The target is a helix-turn-helix transcriptional regulator from Burkholderiaceae.

Target sequence: MTAVDEQITAKLLGRALAAARADAGLTQEQVAEHLGVFVETVSRFERGANWPTVPRLLQLAELYGVPVSTLLQRGSGRAVDVSIEIAEQLERLSNDDRAWVGSLVRDLCKRLPATGGHKAGKRHR

Starting minibinder sequence: SDEMIRLFIEFLLELLSVMLEYYINKTEGMSEEERAEAREEIERAMMREAREHLRFLRRQERQ

Backbone model:
């Protein structure tokens, strides 16, 4: 596991935790009270600043009503504000980095089945 | 399957945002050569994470 993978996983886990908490109708304060921790501890998990221990992760999954495996494999599922985040990030990048991001997105679209899955041999048109 | 495609696109956008923030923070003060290495690492990680998530979504859509 590379350092990049660890940072991405921590951020994605944090986003998944925040979404699961919100879907359960709970505040960070309520979760902290249930776990017996400070609110800041819950906030750090959700920002990807700290990893929850395995017991904490199991407690959170049970509290939120989701399998722990689902938390480890997905993000928040909230795309609406993400487009604004990306626009702001692009403004902070150099022109060379913006060109790279464009190439990255194009390569993902070509190599992933976002437009119809793996080639099944069916022609479009 | 329209639902699977929508969920996958939403995940890709979130993954991109996470990766861009990581890249911006990681490459502050780096040379062009060091940035090139960071870009390659990110490209590989993004493809891997996207493929893993797609497999997960296809499992959920099974029948």

All structures and changes in binding here are computed predictions, not measurements.

Round 1. Does the binder's Tyr23Asn variant bind more tightly than the starting design, our first reference?

Result: No; predicted binding is far weaker. Tyr23, on the binder's first helix, lies against target Leu93, Asp97 and Trp100 and hydrogen-bonds to Asp97. The variant has no reliable modelled position, probably because asparagine is too small to replace the ring.

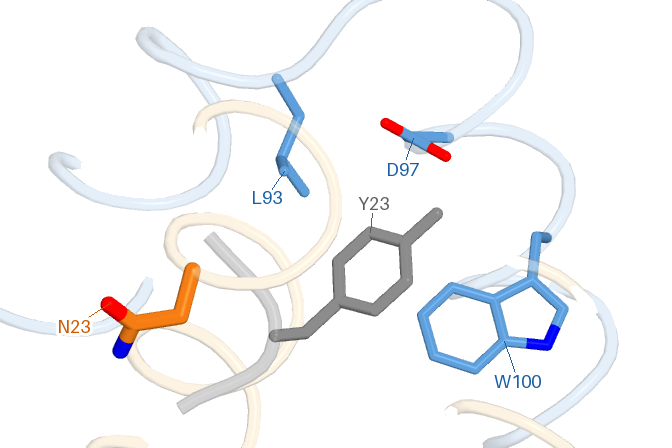
Tyr23Asn overlaid on the reference pose, with the old side chain gray, the new one orange, and target Leu93, Asp97 and Trp100 blue. In every panel, a dashed line is a polar contact in that particular model; some don't hold up in repeat predictions, and the text doesn't count them.

Round 2. Does Glu14Gln + Arg39Gly + Arg51Ala leave binding unchanged?

Result: No, predicted binding drops sharply. Binder Gln14 touches target Val82 but loses glutamate's salt bridge to Arg15 and hydrogen bonds to the Ser76–Gly77 loop. On the binder's second helix, Gly39 gives up a salt bridge to target Asp97 and most contact with Trp100. These losses probably outweigh the edit at the peripheral position 51.

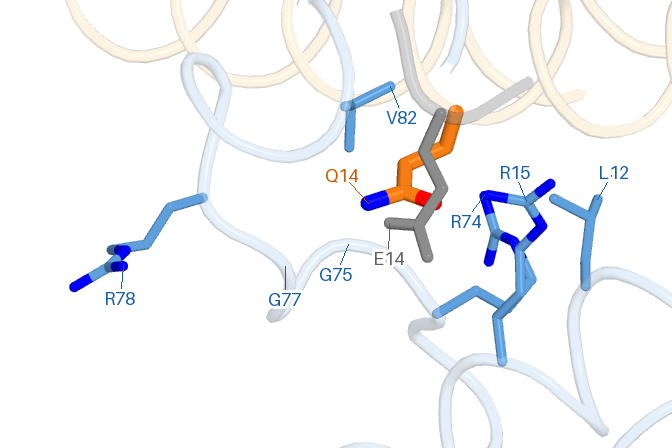
Glu14Gln with target Arg15, Gly75, Gly77 and Val82.

Round 3. Suppose Ser17Ala + Ile24Met + His53Glu were present. Would the binder be poorer?

Result: No, it is predicted to be about as good, and the reference stays. Binder Ala17 trades a hydrogen bond to target Glu85 for packing against Ile86. Binder Met24 keeps isoleucine's partners, and Glu53 meets target Arg74. Meanwhile, binder Glu21 loses its bonds to target Gln89 and Arg92, so gains and losses may cancel.

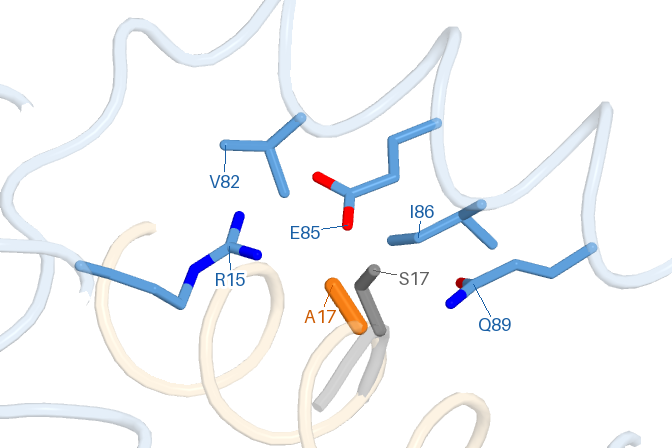
Ser17Ala with target Glu85, Ile86 and Gln89.

Round 4. What would Met19Phe do to target engagement?

Result: Predicted engagement hardly changes, and the edit is not kept. Either side chain rests against target Ile8, so the ring seems to add little. Elsewhere, binder Glu14 loses its salt bridge to target Arg15 without evident cost.

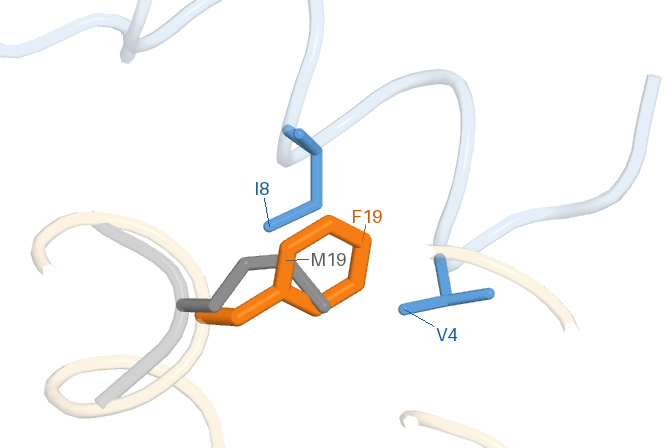
Met19Phe with target Val4 and Ile8.

Round 5. Does Leu20Thr + Tyr23Phe + Ile42Gly bind more tightly than the reference?

Result: No; binding is predicted to be far weaker, with no dependable bound arrangement. In the reference, binder Leu20 contacts target Gln89 and Val101, while binder Ile42 contacts target Trp100. The edits shrink both hydrophobic side chains and remove the Tyr23 hydroxyl, a hydrogen-bond donor for target Asp97. Any of these could contribute.

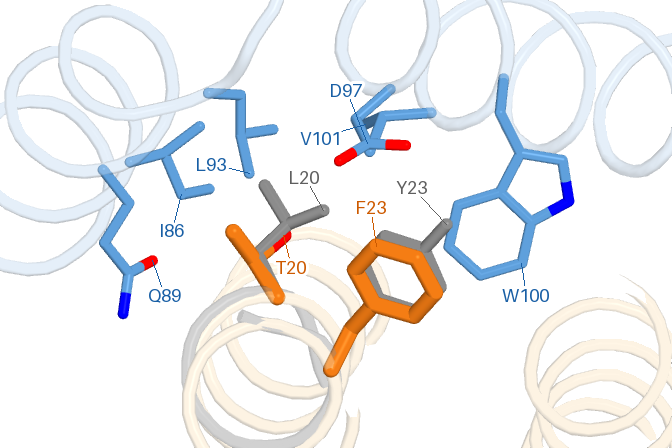
Leu20Thr + Tyr23Phe with target Gln89, Asp97, Trp100 and Val101.

Round 6. Does Ile24Thr + Arg39His + Met47Asp leave binding unchanged?

Result: Yes, predicted binding is essentially unchanged, so the reference stands. Binder Thr24 retains only target Leu93, but binder His39 still hydrogen-bonds to target Asp97 and touches Trp100. Binder Asp47 exchanges hydrophobic packing for a salt bridge to target Arg111. These substitute contacts may explain the tolerance.

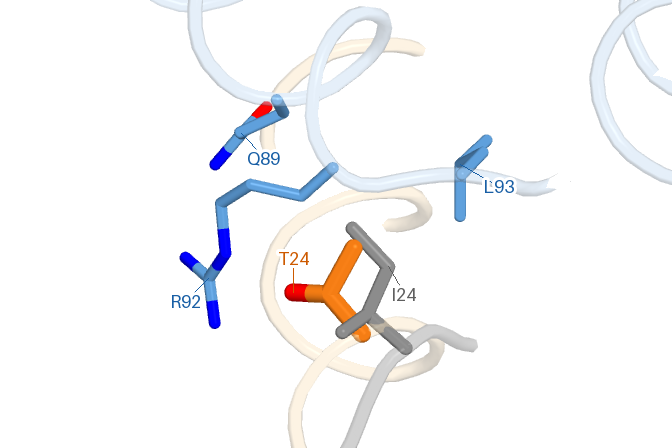
Ile24Thr with target Gln89, Arg92 and Leu93.

Round 7. With Arg35Gln + Arg39Tyr + Arg48Asn, would this become a poorer binder?

Result: Yes, a much poorer one in the prediction, which cannot place it reliably. Binder Arg39 and Arg48 form salt bridges to target Asp97 and Asp5 in the reference, and binder Arg35 grazes Asp97. Removing all three positive charges plausibly spoils the match to these acidic sites.

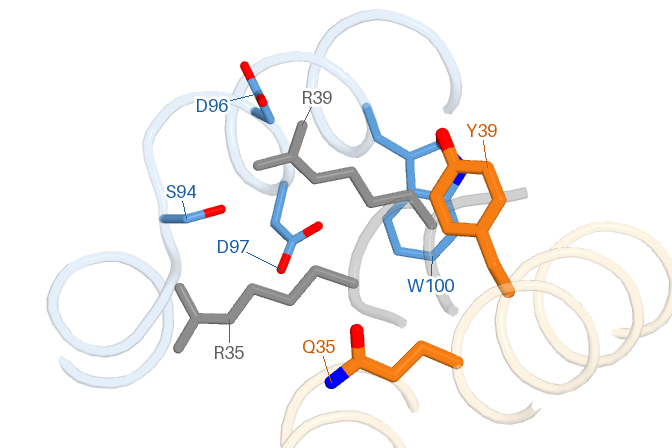
Arg35Gln + Arg39Tyr with target Asp96, Asp97 and Trp100.

Round 8. What do you predict for target engagement with Tyr23Arg?

Result: Much weaker engagement is expected, and no convincing complex emerges. Arginine could in principle pair with target Asp97, but its flexible, charged chain is probably a poor substitute for an aromatic ring against Leu93 and Trp100.

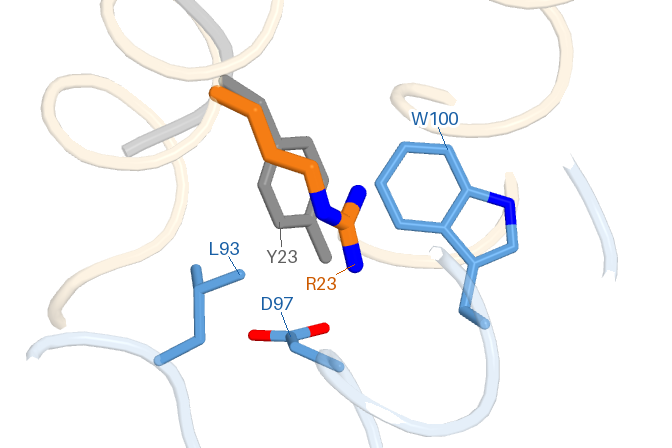
Tyr23Arg overlaid on the reference pose, with target Leu93, Asp97 and Trp100.

Round 9. Does Ile5Leu + Tyr22Asn + Tyr23His bind more tightly than the reference?

Result: No; modelled binding is far weaker. Binder His23 keeps the hydrogen bond to target Asp97 and contact with Trp100, but loses Leu93. Binder Asn22 gives up packing against target Val4 and Gln7, while position 5 has little contact to lose. Reduced aromatic surface is a likely cause, although neither tyrosine edit is isolated.

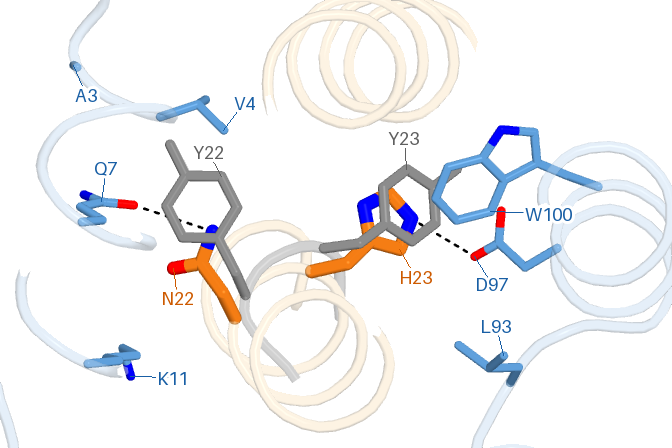
Tyr22Asn + Tyr23His with target Val4, Gln7, Leu93, Asp97 and Trp100.

Round 10. Does Arg39Glu + Met46Ile + Glu52His leave binding unchanged?

Result: No, computed binding falls steeply and the binder's placement becomes uncertain. Binder Glu39 would put negative charge beside target Asp97, and the branched Ile46 may fit target Leu104 and Leu108 less well than methionine. Binder Glu52 has no stable contact, making its replacement a less likely cause.

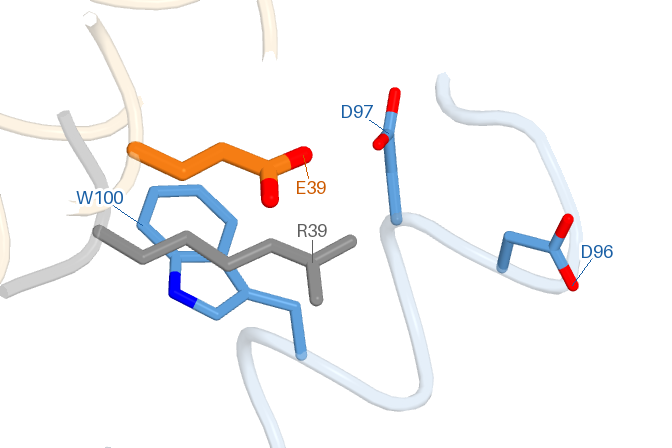
Arg39Glu with target Asp96, Asp97 and Trp100.

Round 11. Suppose Arg51Phe + His53Glu + Phe56Arg were present. Would binding suffer?

Result: No, it is predicted to stay about level, and the edits are set aside. Binder Phe51 gains packing against target Leu112 and Pro113, while binder Glu53 and Arg56 only brush target Arg74. This end of the second helix appears tolerant.

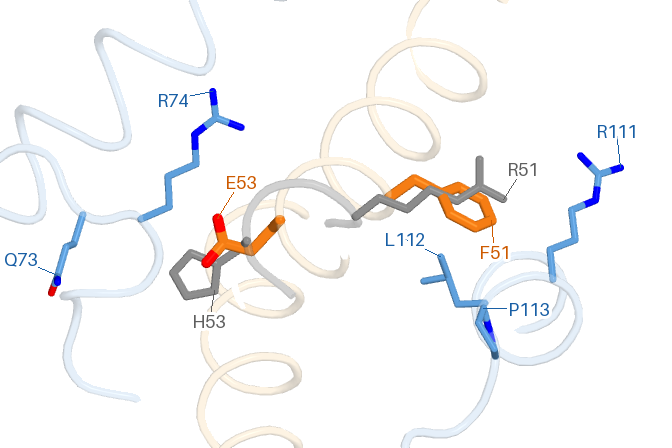
Arg51Phe + His53Glu with target Arg74, Leu112 and Pro113.

Round 12. How would Leu16Phe + Met46Glu + Glu49Ala affect target engagement?

Result: Predicted engagement is much weaker, with no trustworthy bound structure. Binder Glu46 would bring a charge to the hydrophobic target residues Leu104 and Leu108, and binder Phe16 may crowd target Ile86. Removing binder Glu49's charge near target Asp5 evidently does not compensate.

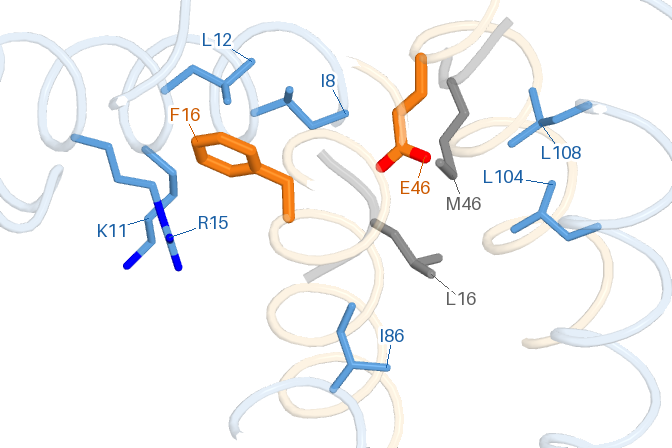
Leu16Phe + Met46Glu overlaid on the reference pose, with target Ile86, Leu104 and Leu108.

Round 13. Does Phe8Ile + Met47Asp + Arg48Glu bind more tightly than the reference?

Result: No, predicted binding is essentially unchanged, and the reference stays. Binder Ile8 contacts target Leu112 and adds Pro113, and binder Asp47 again pairs with target Arg111. At position 48, a salt bridge to target Asp5 becomes a meeting of like charges, suggesting that this bridge is dispensable or its loss is offset.

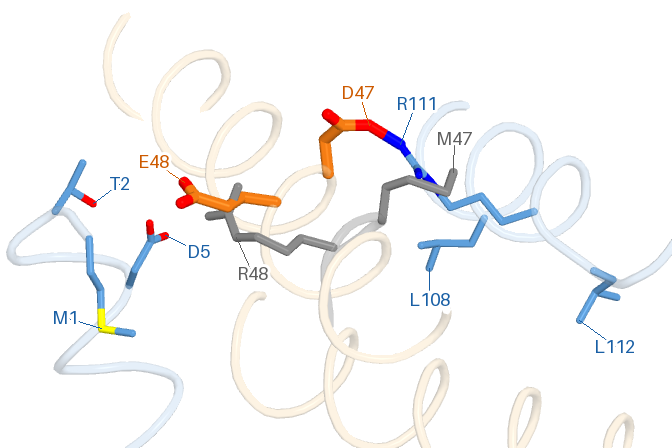
Met47Asp + Arg48Glu with target Asp5, Leu108 and Arg111.

Round 14. Does Arg35Lys + Glu43Met + Arg48His leave binding unchanged?

Result: Yes, computed binding is about the same, and the edits are not kept. Binder Lys35 gains a salt bridge to target Asp97 as position 48 loses its bridge to Asp5. Binder Met43 leaves target Trp100 and lies against Leu104 and Asp107. The exchanges seem to balance.

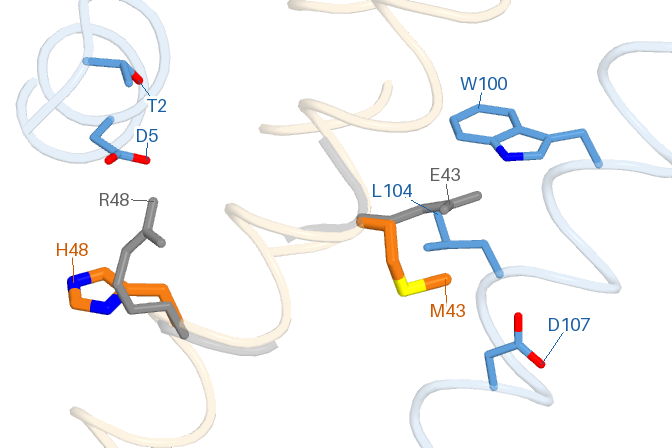
Glu43Met + Arg48His with target Asp5, Trp100, Leu104 and Asp107.

Round 15. With Ile5Met + Phe11Tyr + Glu49Asn, would this become a poorer binder?

Result: No, it is predicted to be a better one and becomes the reference. Binder Glu49 sits near the like charge of target Asp5, whereas neutral Asn49 hydrogen-bonds to it and touches target Ile8. Binder Met5 settles against target Ala114, and Tyr11 keeps the contact with target Leu12. Relieving repulsion is a plausible explanation, but no edit can be credited alone.

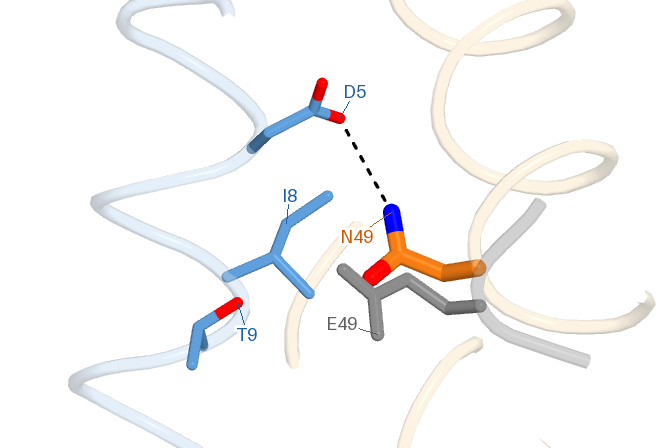
Glu49Asn with target Asp5, Ile8 and Thr9.

Round 16. What would Ser17Ala do to target engagement?

Result: Stronger engagement is predicted, and the edit joins the reference. Binder Ala17 gives up serine's hydrogen bonds to target Arg15 and Glu85, keeping the Ile86 packing and the backbone hydrogen bond to Gln89. Binder Leu13 also reaches target Ala79. Alanine favors helices and is easier to bury than serine, which may explain the gain. In round 3, the accompanying edits or the different reference may mask that benefit.

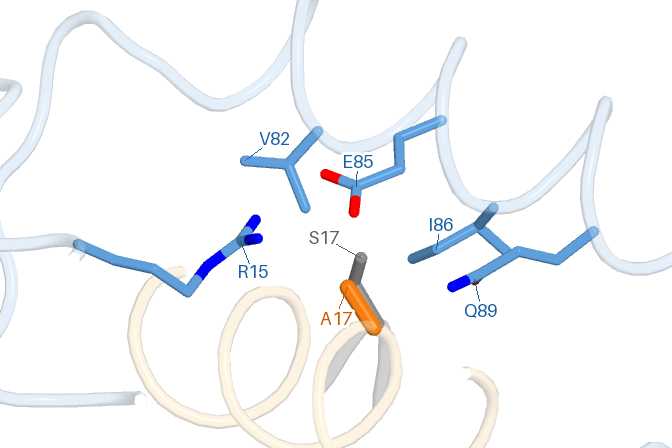
Ser17Ala with target Arg15, Glu85, Ile86 and Gln89.

Round 17. Does Glu10Asp + Val18Ile + Phe56Arg bind more tightly than the reference?

Result: Yes, it is predicted to bind more tightly, and the edits are kept. The larger binder Ile18 adds target Arg15 to valine's contacts with Ile8, Lys11 and Leu12, and binder Glu14 gains packing against target Leu12 and Arg15. Binder Asp10 stays peripheral, while Arg56 gives up target Leu72 and Gln73 and sits near the like charge of Arg74. Closer packing along the first helix may outweigh that cost, though the edits are not tested separately.

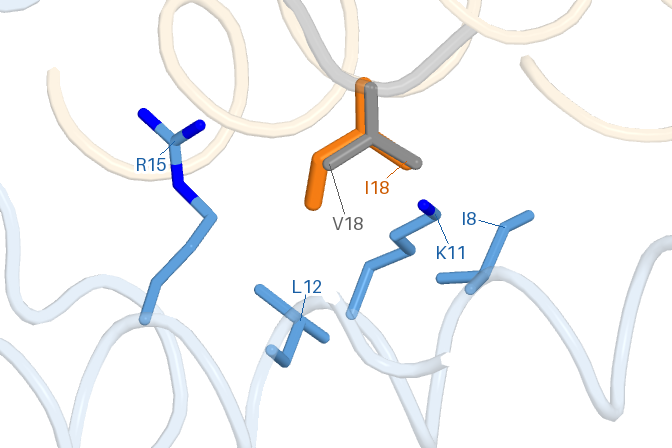
Val18Ile with target Ile8, Lys11, Leu12 and Arg15.

The best design overall carries Ile5Met + Glu10Asp + Phe11Tyr + Ser17Ala + Val18Ile + Glu49Asn + Phe56Arg. It is predicted to bind far better than the start, with a confidently modelled interface.

Final sequence: SDEMMRLFIDYLLELLAIMLEYYINKTEGMSEEERAEAREEIERAMMRNAREHLRRLRRQERQ

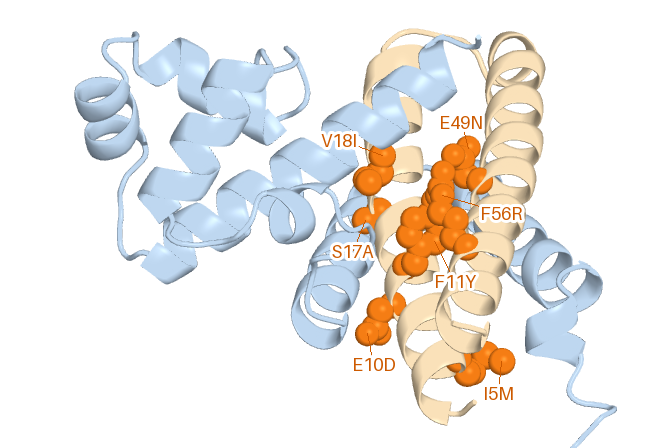
The final complex, with the target pale blue, the binder pale orange and side chains that differ from the start as orange spheres.

Against this target, the predictions most clearly favor tyrosine at binder position 23, where it covers target Leu93 and Trp100 and hydrogen-bonds to Asp97. A single edit also supports a small, nonpolar alanine at 17, beside target Ile86.

Combined edits give less certain guidance. They favor keeping hydrophobic side chains at binder positions 16, 20 and 42, tyrosine at 22, and methionine at 46 against target Leu104 and Leu108. They also point to isoleucine at 18, glutamate at 14 for the target's Ser76–Gly77 loop, arginine or histidine at 39 for target Asp97, and a neutral hydrogen-bonding residue at 49 for target Asp5. Binder positions 19, 24, 47 and 48 appear more forgiving.

The predictions argue against replacing binder Tyr23 and, more tentatively, against shrinking the hydrophobic side chains around it or placing negative charge at 39 or 46.